# Designing an antibody Fv against DoxX

Target, DoxX from Bacillus: MNYKEKEFTLDLKEKIINIEQKLRNVSVQLLQKYAPLFVKKDMELFIELEKSKKDTFEIGYKSSILLAVTDAQGDMIDFYTIPIWECNRHFFGLPVSINLPGSKVMGELIDESEKDIQIELREHLEEFLELPD

Starting Fv, numbered sequentially along each chain: VH: EVQLQESGPSLVKPSQTLSLTCSVTGDSITSGFWSWIRKFPGNKLEYMGYISGGGNTYYHPSLKSRISITRDTSKNQYYLQLNSVTTEDTATYYCARLPLHYWGQGTSVTVSS VL: DIVLTQSPATLSVTPGDSVSLSCRASQSVGSILHWYQQKSHESPRLLIKYASYRQSGIPSRFSGSGSGTDFTLSINSVETEDFGMYFCQQRAINPTTFGGGTKLEIK

Here is the predicted structure of the unmutated complex.
């Protein structure tokens, strides 16, 4: 779902924060359920909600769910991210880091529900662990 | 075997930037999660943040406006910058690899005029 | 932030005693709680991960238990090299946090 800067209202900000909080809760629940299964296989599981900045509408803000698996020494085995909200400046539809004349601030919000994301993450984890249905 | 070693100044003046280096041997910093932790006087530990092998960063929310964690993969080093320090930033600073079973020796930093 | 409260703050014992150190979380952290030892002038040493999994190389006299909000580190028959600080850490919910520590000292 894409948004223009004039659509950056308090209602949209509250919607984004609510989605981020719900997905943070999903991440915590999945981590608590699956982390013990990974440690039994001599691996470490990381599931975290990351935010790059404090203000949801700050240019360059990105929030995402990070899922990572490492071995016992901390070497990366698997890395998976799901973007939630990203606020960037665009010039002719391409993201740019500088304020060019004619550029526009745009936002992109995840379309999937919290339940869909929970199912996606759970299936990824169970496939990695090779668990039966 | 992974080994980590902190280096940098032991004394920094208030309002300046604290800059520390972690030198890593025994594995590449392009894989895993590479952290900074500090211990204040009185034995309180604070997790400051990490940089991942892919370059993603996480920062403790209370530090987010002042902290930067960067790396140089060609030197197998990662770095801490903490801006606008005060005497409250006086601590022993550790670098460590998640899940925190490999730690450096720690480096003591005093913030004082 | 999740507050981890360790008790007692100081524990004075004679070598050979068995002791238990408490860590209580302000919210559930499931089993994602780790224990560290730190001796004077040393870096922290991981003892127990995920509440009950002993790190490789850690003596069997160390054990951990608990889930949710209440966690215990047990040392069966304390040895002289065990004196120092003990910290718990949760990694379930960012920001990851540490407890205030328990000092284990000789009586």
């Amino acid at each position: 779902m894409n948004y223009k800067e004039k659509e950056f209202t308090l209602d949209l900000k509250e919607k984004i924060i609510n989605i981020e909080q719900k997905l943070r809760n999903v991440s915590v629940q999945l981590l608590q359920k699956y982390a013990p299964l990974f440690v039994k296989k001599d691996m470490e599981l990381f599931i975290e909600l990351e935010k790059s900045k404090k203000d949801t509408f700050e240019i360059g803000y990105k929030s995402s769910i990070l899922l990572a698996v490492t071995d016992a020494q901390g070497d990366m085995i698997d890395f998976y991210t799901i973007p939630i909200w990203e606020c960037n400046r665009h010039f002719f539809g391409l993201p740019v880091s500088i304020n060019l004349p004619g550029s526009k601030v745009m936002g992109e919000l995840i379309d999937e529900s919290e339940k869909d994301i929970q199912i996606e993450l759970r299936e990824h984890l169970e496939e990695f662990l090779e668990l039966p249905d | 075997e992974v080994q980590l070693q902190e280096s940098g100044p032991s004394l920094v003046k208030p309002s300046q930037t604290l800059s520390l280096t972690c030198s890593v041997t025994g594995d590449s910093i392009t894989s895993g999660f590479w952290s900074w932790i500090r211990k204040f006087p009185g034995n309180k530990l604070e997790y400051m943040g990490y940089i991942s092998g892919g370059g993603n960063t996480y920062y403790h929310p209370s530090l987010k406006s002042r902290i930067s964690i960067t790396r140089d993969t060609s030197k197998n080093q990662y770095y801490l910058q903490l801006n606008s320090v005060t005497t409250e930033d006086t601590a022993t600073y550790y670098c460590a690899r998640l899940p925190l079973h490999y730690w450096g020796q720690g480096t003591s930093v005093t913030v004082s005029s | 932030d999740i507050v981890l409260t360790q008790s007692p703050a100081t524990l004075s014992v004679t070598p050979g005693d068995s002791v238990s150190l408490s860590c209580r979380a302000s919210q559930s952290v499931g089993s994602i709680l780790h224990w560290y030892q730190q001796k004077s002038h040393e870096s922290p040493r991981l003892l127990i991960k995920y509440a009950s999994y002993r790190q490789s190389g850690i003596p069997s006299r160390f054990s951990g238990s608990g889930s949710g909000t209440d966690f215990t580190l047990s040392i069966n028959s304390v040895e002289t090299e065990d004196f120092g600080m003990y910290f718990c850490q949760q990694r379930a919910i960012n920001p990851t946090t540490f407890g205030g520590g328990t000092k284990l000292e000789i009586k």

All structures and binding changes here are computed predictions, not laboratory measurements.

## Trial 1

What happens when VH glycine 32 goes to asparagine (CDR-H1) and VH glycine 53 to phenylalanine (CDR-H2)?

The pair is computed to be favorable. Neither glycine offered much contact, whereas Asn32 hydrogen-bonds to the backbone of DoxX Gly74, and Phe53 lies against the target's Leu66, Met76 and Phe79. Covering that hydrophobic patch plausibly helps, though either substitution could be responsible. This design becomes the parent, the best so far, on which further trials build.

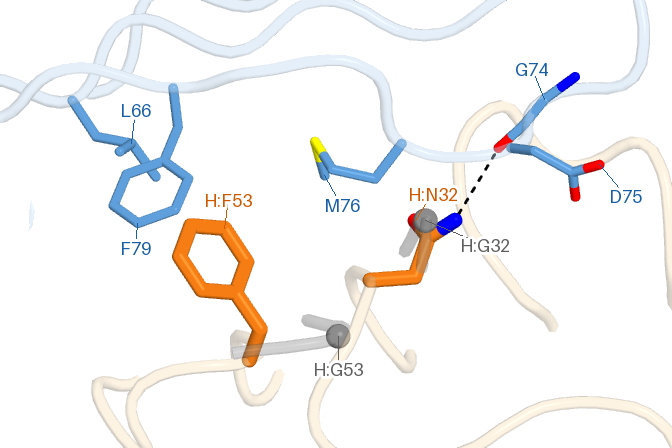
VH glycine 32 to asparagine and glycine 53 to phenylalanine, with old side chains gray, new ones orange and DoxX Leu66, Gly74, Met76 and Phe79 blue. Each close-up shows one of several predicted models, with close polar atoms joined by dashes; the text goes by what most predictions agree on, which may be fewer bonds.

## Trial 2

How does the parent respond to VH phenylalanine 33 to threonine (CDR-H1) with VL isoleucine 93 to arginine (CDR-L3)?

The result is computed to be strongly unfavorable, and the parent stays. Phe33 rested on DoxX Leu66, Ala68 and Met76, and Ile93 on DoxX Val28. The variant cannot be placed reliably, so its contacts are unknown. Threonine may cover the hydrophobic patch poorly, or arginine may be repelled by the target's nearby Arg24.

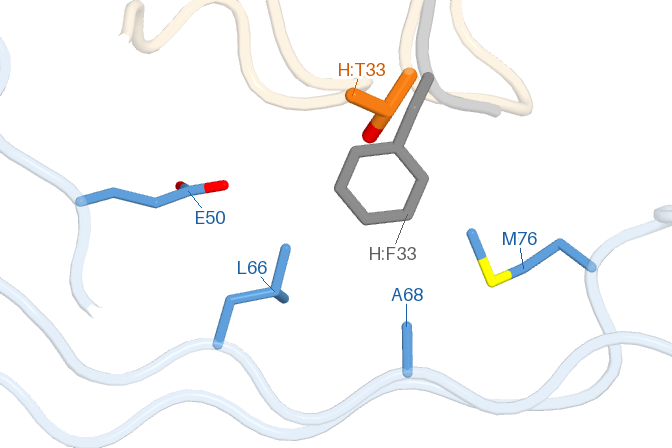
VH phenylalanine 33 to threonine, near DoxX Leu66, Ala68 and Met76.

## Trial 3

What about VH phenylalanine 33 to isoleucine, together with VL asparagine 94 to serine (CDR-L3)?

This combination is computed to be favorable and becomes the parent. Ile33 gives up DoxX Leu66 and Ala68, keeps Met76 and reaches Phe46, so an aromatic ring appears unnecessary here. Ser94 preserves the hydrogen bond to DoxX Glu48, and its backbone bonds to the target's Arg24. The credit cannot be divided between them.

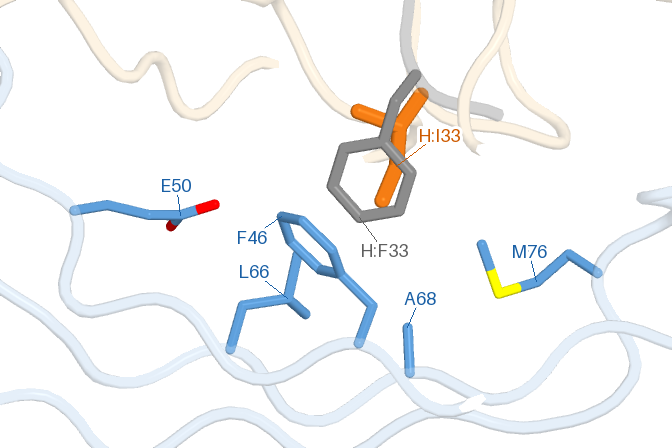
VH phenylalanine 33 to isoleucine, among DoxX Phe46, Leu66, Ala68 and Met76.

## Trial 4

What follows from VH tyrosine 50 to phenylalanine (CDR-H2) and VL tyrosine 50 to histidine (CDR-L2)?

The computed effect is neutral, so neither is kept. VH Phe50 still covers DoxX Phe46, Glu48 and Glu50 but lacks the hydroxyl that bonded to Glu50. VH Ser52 and Asn56 now bond to that glutamate, perhaps compensating. VL His50 loses DoxX Ala35, retains Val39 and hydrogen-bonds to Glu44.

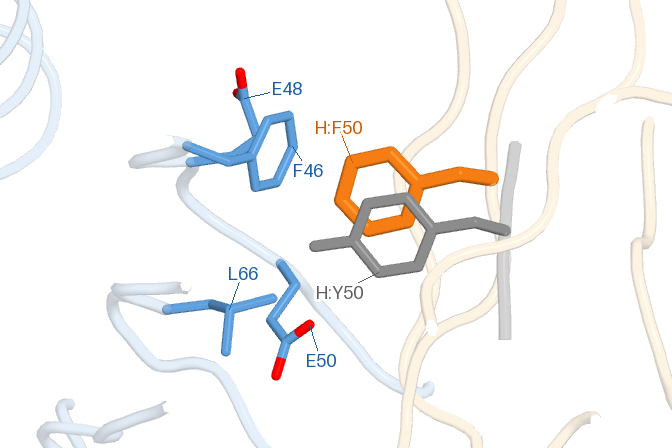
VH tyrosine 50 to phenylalanine, beside DoxX Phe46, Glu48 and Glu50.

## Trial 5

How do VH serine 31 to alanine (CDR-H1) and VH tyrosine 59 to histidine (CDR-H2) fare?

They are computed to make little difference, and the parent stands. Ala31, like the serine, only grazes DoxX Met76. His59 loses the tyrosine's contact with Ser52 in a target loop, suggesting that this contact contributes little.

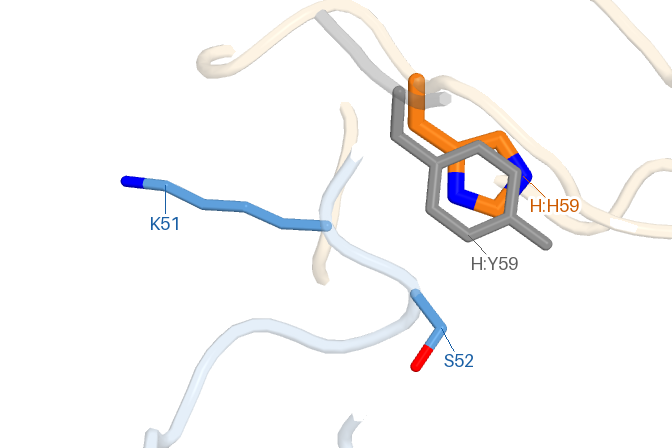
VH tyrosine 59 to histidine, near DoxX Lys51 and Ser52.

## Trial 6

Within CDR-H2, what comes of VH asparagine 56 to aspartate and VH tyrosine 59 to phenylalanine?

No clear change is computed, and both are dropped. Asn56 made only glancing contacts. Asp56 forms a salt bridge with DoxX Lys62 but also sits near the target's Glu50, so attraction and repulsion may cancel. Phe59 loosens the contact with DoxX Ser52.

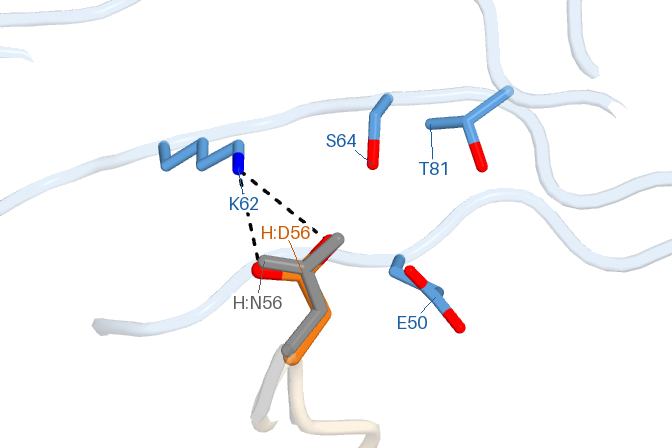
VH asparagine 56 to aspartate, near DoxX Glu50 and Lys62.

## Trial 7

What is the effect of VH tyrosine 58 to phenylalanine (CDR-H2) plus VL tyrosine 53 to glutamate (CDR-L2)?

The variant is computed to be on par with the parent, which remains. Phe58 stays against DoxX Glu48 but leaves Glu50, which gains hydrogen bonds from VH Ser52 and Asn56. Glu53 meets DoxX Val39 as the tyrosine did, presumably through its methylene groups.

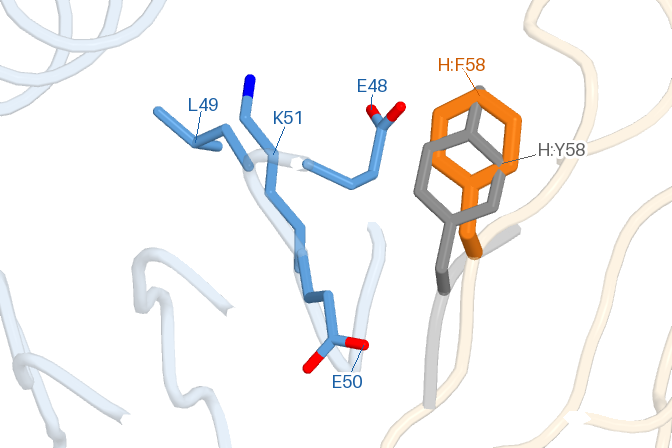
VH tyrosine 58 to phenylalanine, beside DoxX Glu48 and Glu50.

## Trial 8

What if VH isoleucine 33 goes to tryptophan and VL arginine 91 to alanine (CDR-L3)?

This is computed to be neutral and is not carried forward. Trp33 extends the isoleucine's contacts with DoxX Phe46 and Met76 to Leu66, Ala68 and Thr70. However, VH Leu98 loses DoxX Phe46, possibly offsetting the wider coverage. VL position 91 hardly engages the target with either side chain.

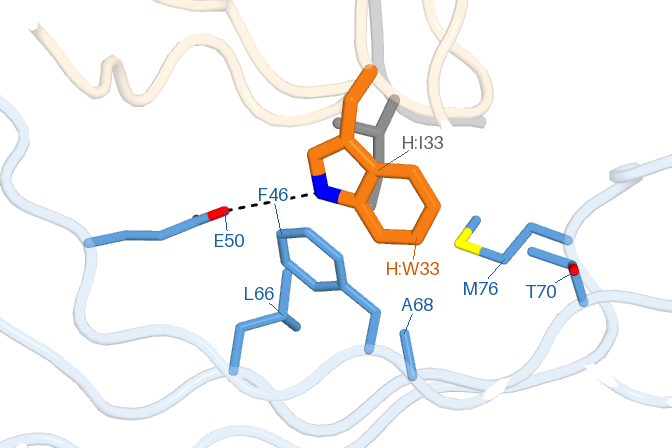
VH isoleucine 33 to tryptophan, with DoxX Phe46, Leu66, Ala68, Thr70 and Met76.

## Trial 9

How does VL isoleucine 32 to leucine (CDR-L1) do alongside VL tyrosine 53 to glutamate?

Computed binding is essentially unchanged, so the parent stays. Leu32 meets the same helical residues as isoleucine, DoxX Leu31, Gln32 and Ala35, as befits a similar hydrophobic side chain. Glu53 again keeps the contact with DoxX Val39.

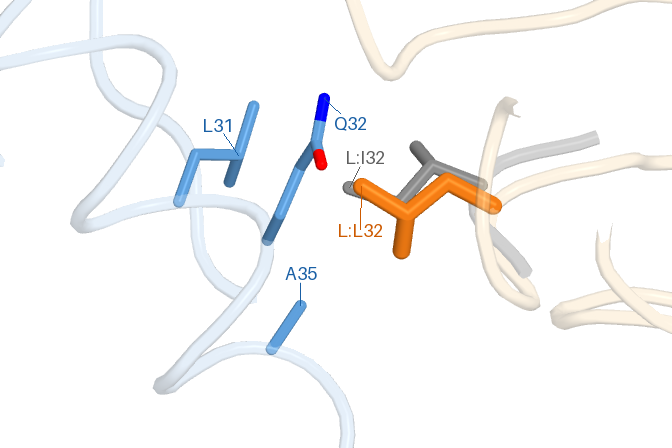
VL isoleucine 32 to leucine, against DoxX Leu31, Gln32 and Ala35.

## Trial 10

What results from VH threonine 57 to valine (CDR-H2) and VH arginine 97 to isoleucine (CDR-H3)?

The pair is computed to be unfavorable and is discarded. Arg97 formed a salt bridge with DoxX Asp75 and hydrogen bonds to the backbone of Gln73 and Gly74, which isoleucine's side chain cannot supply. VH His101 also loses its bond to DoxX Glu44. Val57 engages more than the threonine did, with a backbone bond to DoxX Lys51 and packing against Ser52. The polar losses may matter, but neither substitution is tested alone.

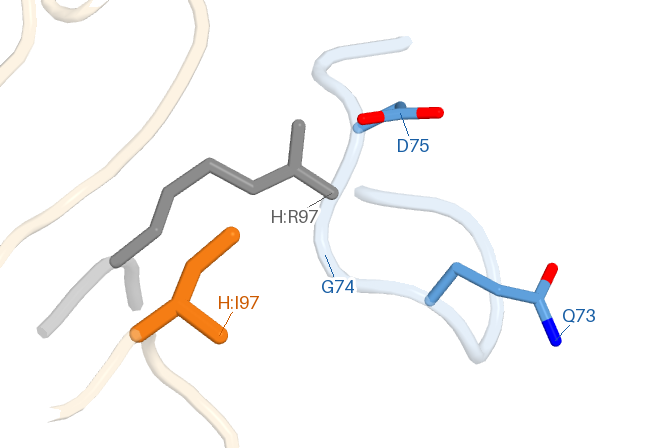
VH arginine 97 to isoleucine, beside DoxX Gln73, Gly74 and Asp75.

## Trial 11

How does the design take VH proline 99 to glycine (CDR-H3) with VL alanine 92 to leucine (CDR-L3)?

These substitutions are computed to be favorable and give the new parent. Ala92 reached only DoxX Gln32, while Leu92 also covers Val28 and Leu31, a hydrophobic stretch of helix. Gly99 largely gives up the proline's contacts with DoxX Glu44 and Gly74, while VH His101 settles against that glutamate. Better helix coverage, a more flexible CDR-H3 or both could explain the gain.

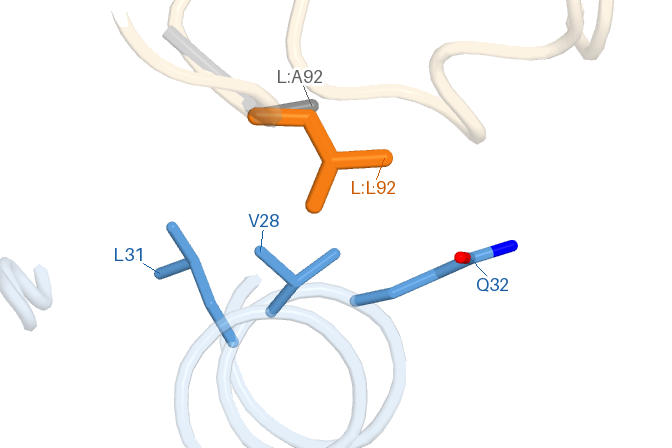
VL alanine 92 to leucine, against DoxX Val28, Leu31 and Gln32.

## Trial 12

What do VH isoleucine 29 to valine (CDR-H1) and VL alanine 51 to valine (CDR-L2) do?

Their computed effect is negligible, and the parent is retained. Neither position has a stable contact with the target, before or after. Contacts around DoxX Glu44 and Ala72 rearrange without apparent net benefit.

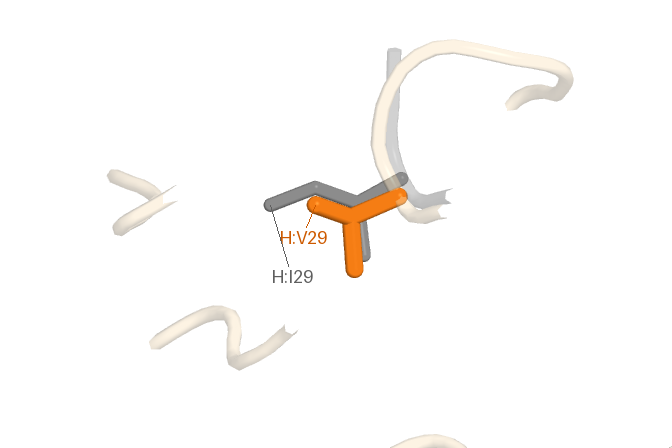
VH isoleucine 29 to valine, with no target residue close enough to show.

## Trial 13

And VH glycine 54 to leucine (CDR-H2), paired with VL alanine 51 to valine?

This too is computed to be neutral, leaving the parent in place. The glycine had no lasting contact, and Leu54 merely brushes DoxX Phe79 and Thr81, probably burying little surface. Val51 still does not engage the target.

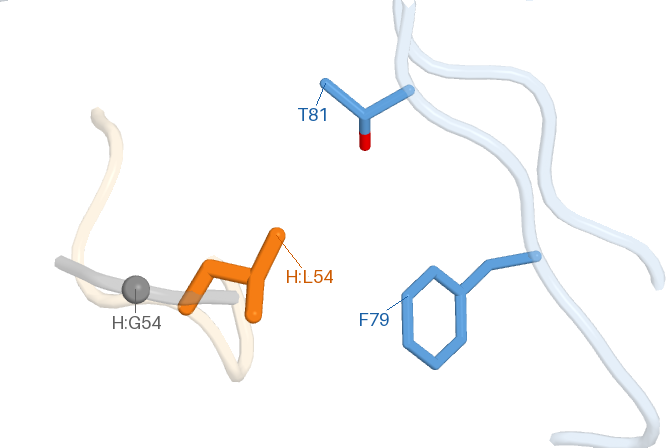
VH glycine 54 to leucine, near DoxX Phe79 and Thr81.

## Trial 14

In CDR-L3, what follows from VL isoleucine 93 to serine and VL serine 94 to methionine?

The variant is computed to match the parent and is set aside. Ile93 now only skims DoxX Val28, and Ser93 instead hydrogen-bonds to the target's Arg24. Met94 keeps the backbone bond to that arginine but trades the hydrogen bond to DoxX Glu48 for packing against Phe46 and Glu48. The exchanges seem to balance.

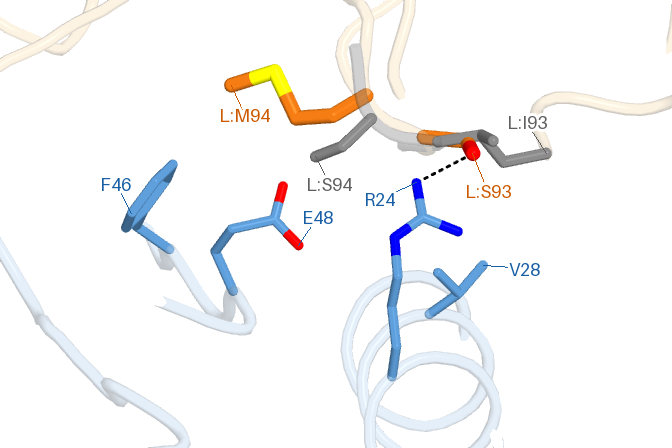
VL isoleucine 93 to serine and serine 94 to methionine, with DoxX Arg24, Val28, Phe46 and Glu48.

## Trial 15

How do VH serine 31 to asparagine and VL isoleucine 93 to valine compare with the parent?

Little change is computed, so neither is adopted. Like the residues they replace, Asn31 only grazes DoxX Met76 and Val93 only grazes DoxX Val28, which probably leaves little to gain or lose.

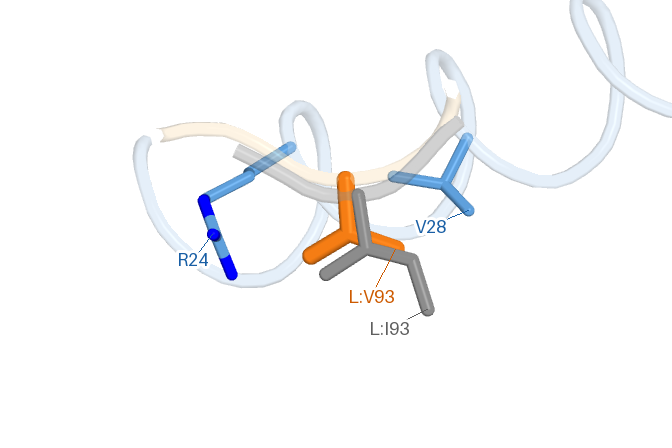
VL isoleucine 93 to valine, near DoxX Arg24 and Val28.

## Trial 16

What happens with VH arginine 97 to threonine and VL tyrosine 50 to phenylalanine?

The pair is computed to be neutral, and the parent stays. Thr97 loses all the arginine's contacts with the DoxX loop from Gln73 to Asp75, though VH His101 gains contacts with the target's Ala72 and Gly74. VL Phe50 keeps DoxX Ala35 and Val39 and exchanges Glu44 for Pro36. Either shift might compensate, but losing the salt bridge appears insufficient to explain trial 10.

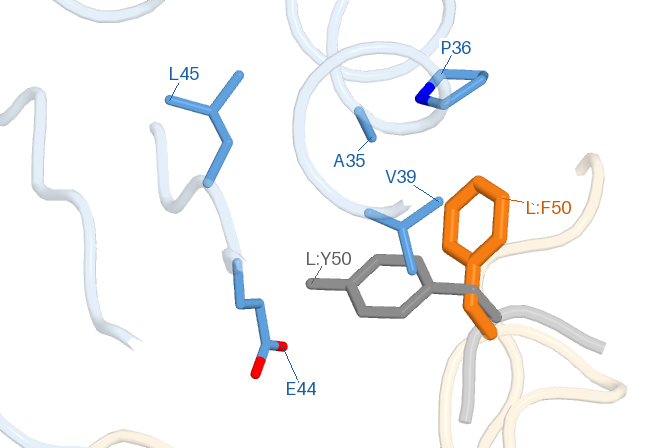
VL tyrosine 50 to phenylalanine, with DoxX Ala35, Pro36, Val39 and Glu44.

## Trial 17

What comes of VH asparagine 32 to phenylalanine with VH tyrosine 58 to asparagine?

The outcome is computed to be about even, and the parent is kept. Phe32 still touches DoxX Met76 and replaces the hydrogen bond to Gly74 with packing against Asp75. Asn58 swaps packing against DoxX Glu48 for a bond to the backbone of Leu49. Opposite trades of polar and packing contacts may offset each other.

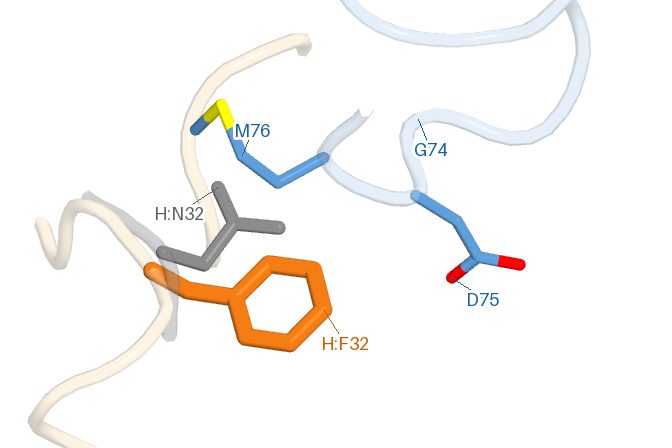
VH asparagine 32 to phenylalanine, beside DoxX Gly74, Asp75 and Met76.

## What the predictions favor

The best design comes from trial 11 and is computed to be far more favorable than the start, with a confidently predicted interface. It carries VH Asn32, Ile33, Phe53 and Gly99, and VL Leu92 and Ser94.

Its sequence: VH: EVQLQESGPSLVKPSQTLSLTCSVTGDSITSNIWSWIRKFPGNKLEYMGYISFGGNTYYHPSLKSRISITRDTSKNQYYLQLNSVTTEDTATYYCARLGLHYWGQGTSVTVSS VL: DIVLTQSPATLSVTPGDSVSLSCRASQSVGSILHWYQQKSHESPRLLIKYASYRQSGIPSRFSGSGSGTDFTLSINSVETEDFGMYFCQQRLISPTTFGGGTKLEIK

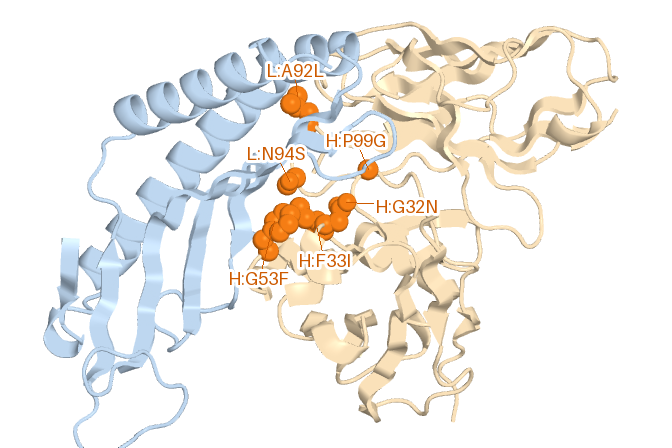
The final complex, with DoxX pale blue, the Fv pale orange and side chains that differ from the start as orange spheres.

The predictions favor hydrophobic coverage of two DoxX surfaces. VH Ile33, Tyr50, Phe53 and Leu98 cover the target's Phe46, Met76 and Phe79, while VL Ile32, Tyr50 and Leu92 cover its helical face from Val28 to Val39. Aliphatic and aromatic side chains both seem to suit VH position 33.

Polar groups complete the modelled interface: VH Asn32 and Arg97 at the loop around DoxX Gly74, VL Ser94 at DoxX Arg24 and Glu48, and VH His101 and framework VL Lys49 at DoxX Glu44. The first three tolerate some replacements, and added bulk at the margins brings no predicted gain.

The combinations to avoid, according to the predictions, are VH Thr33 with VL Arg93 and, less severely, VH Val57 with VH Ile97.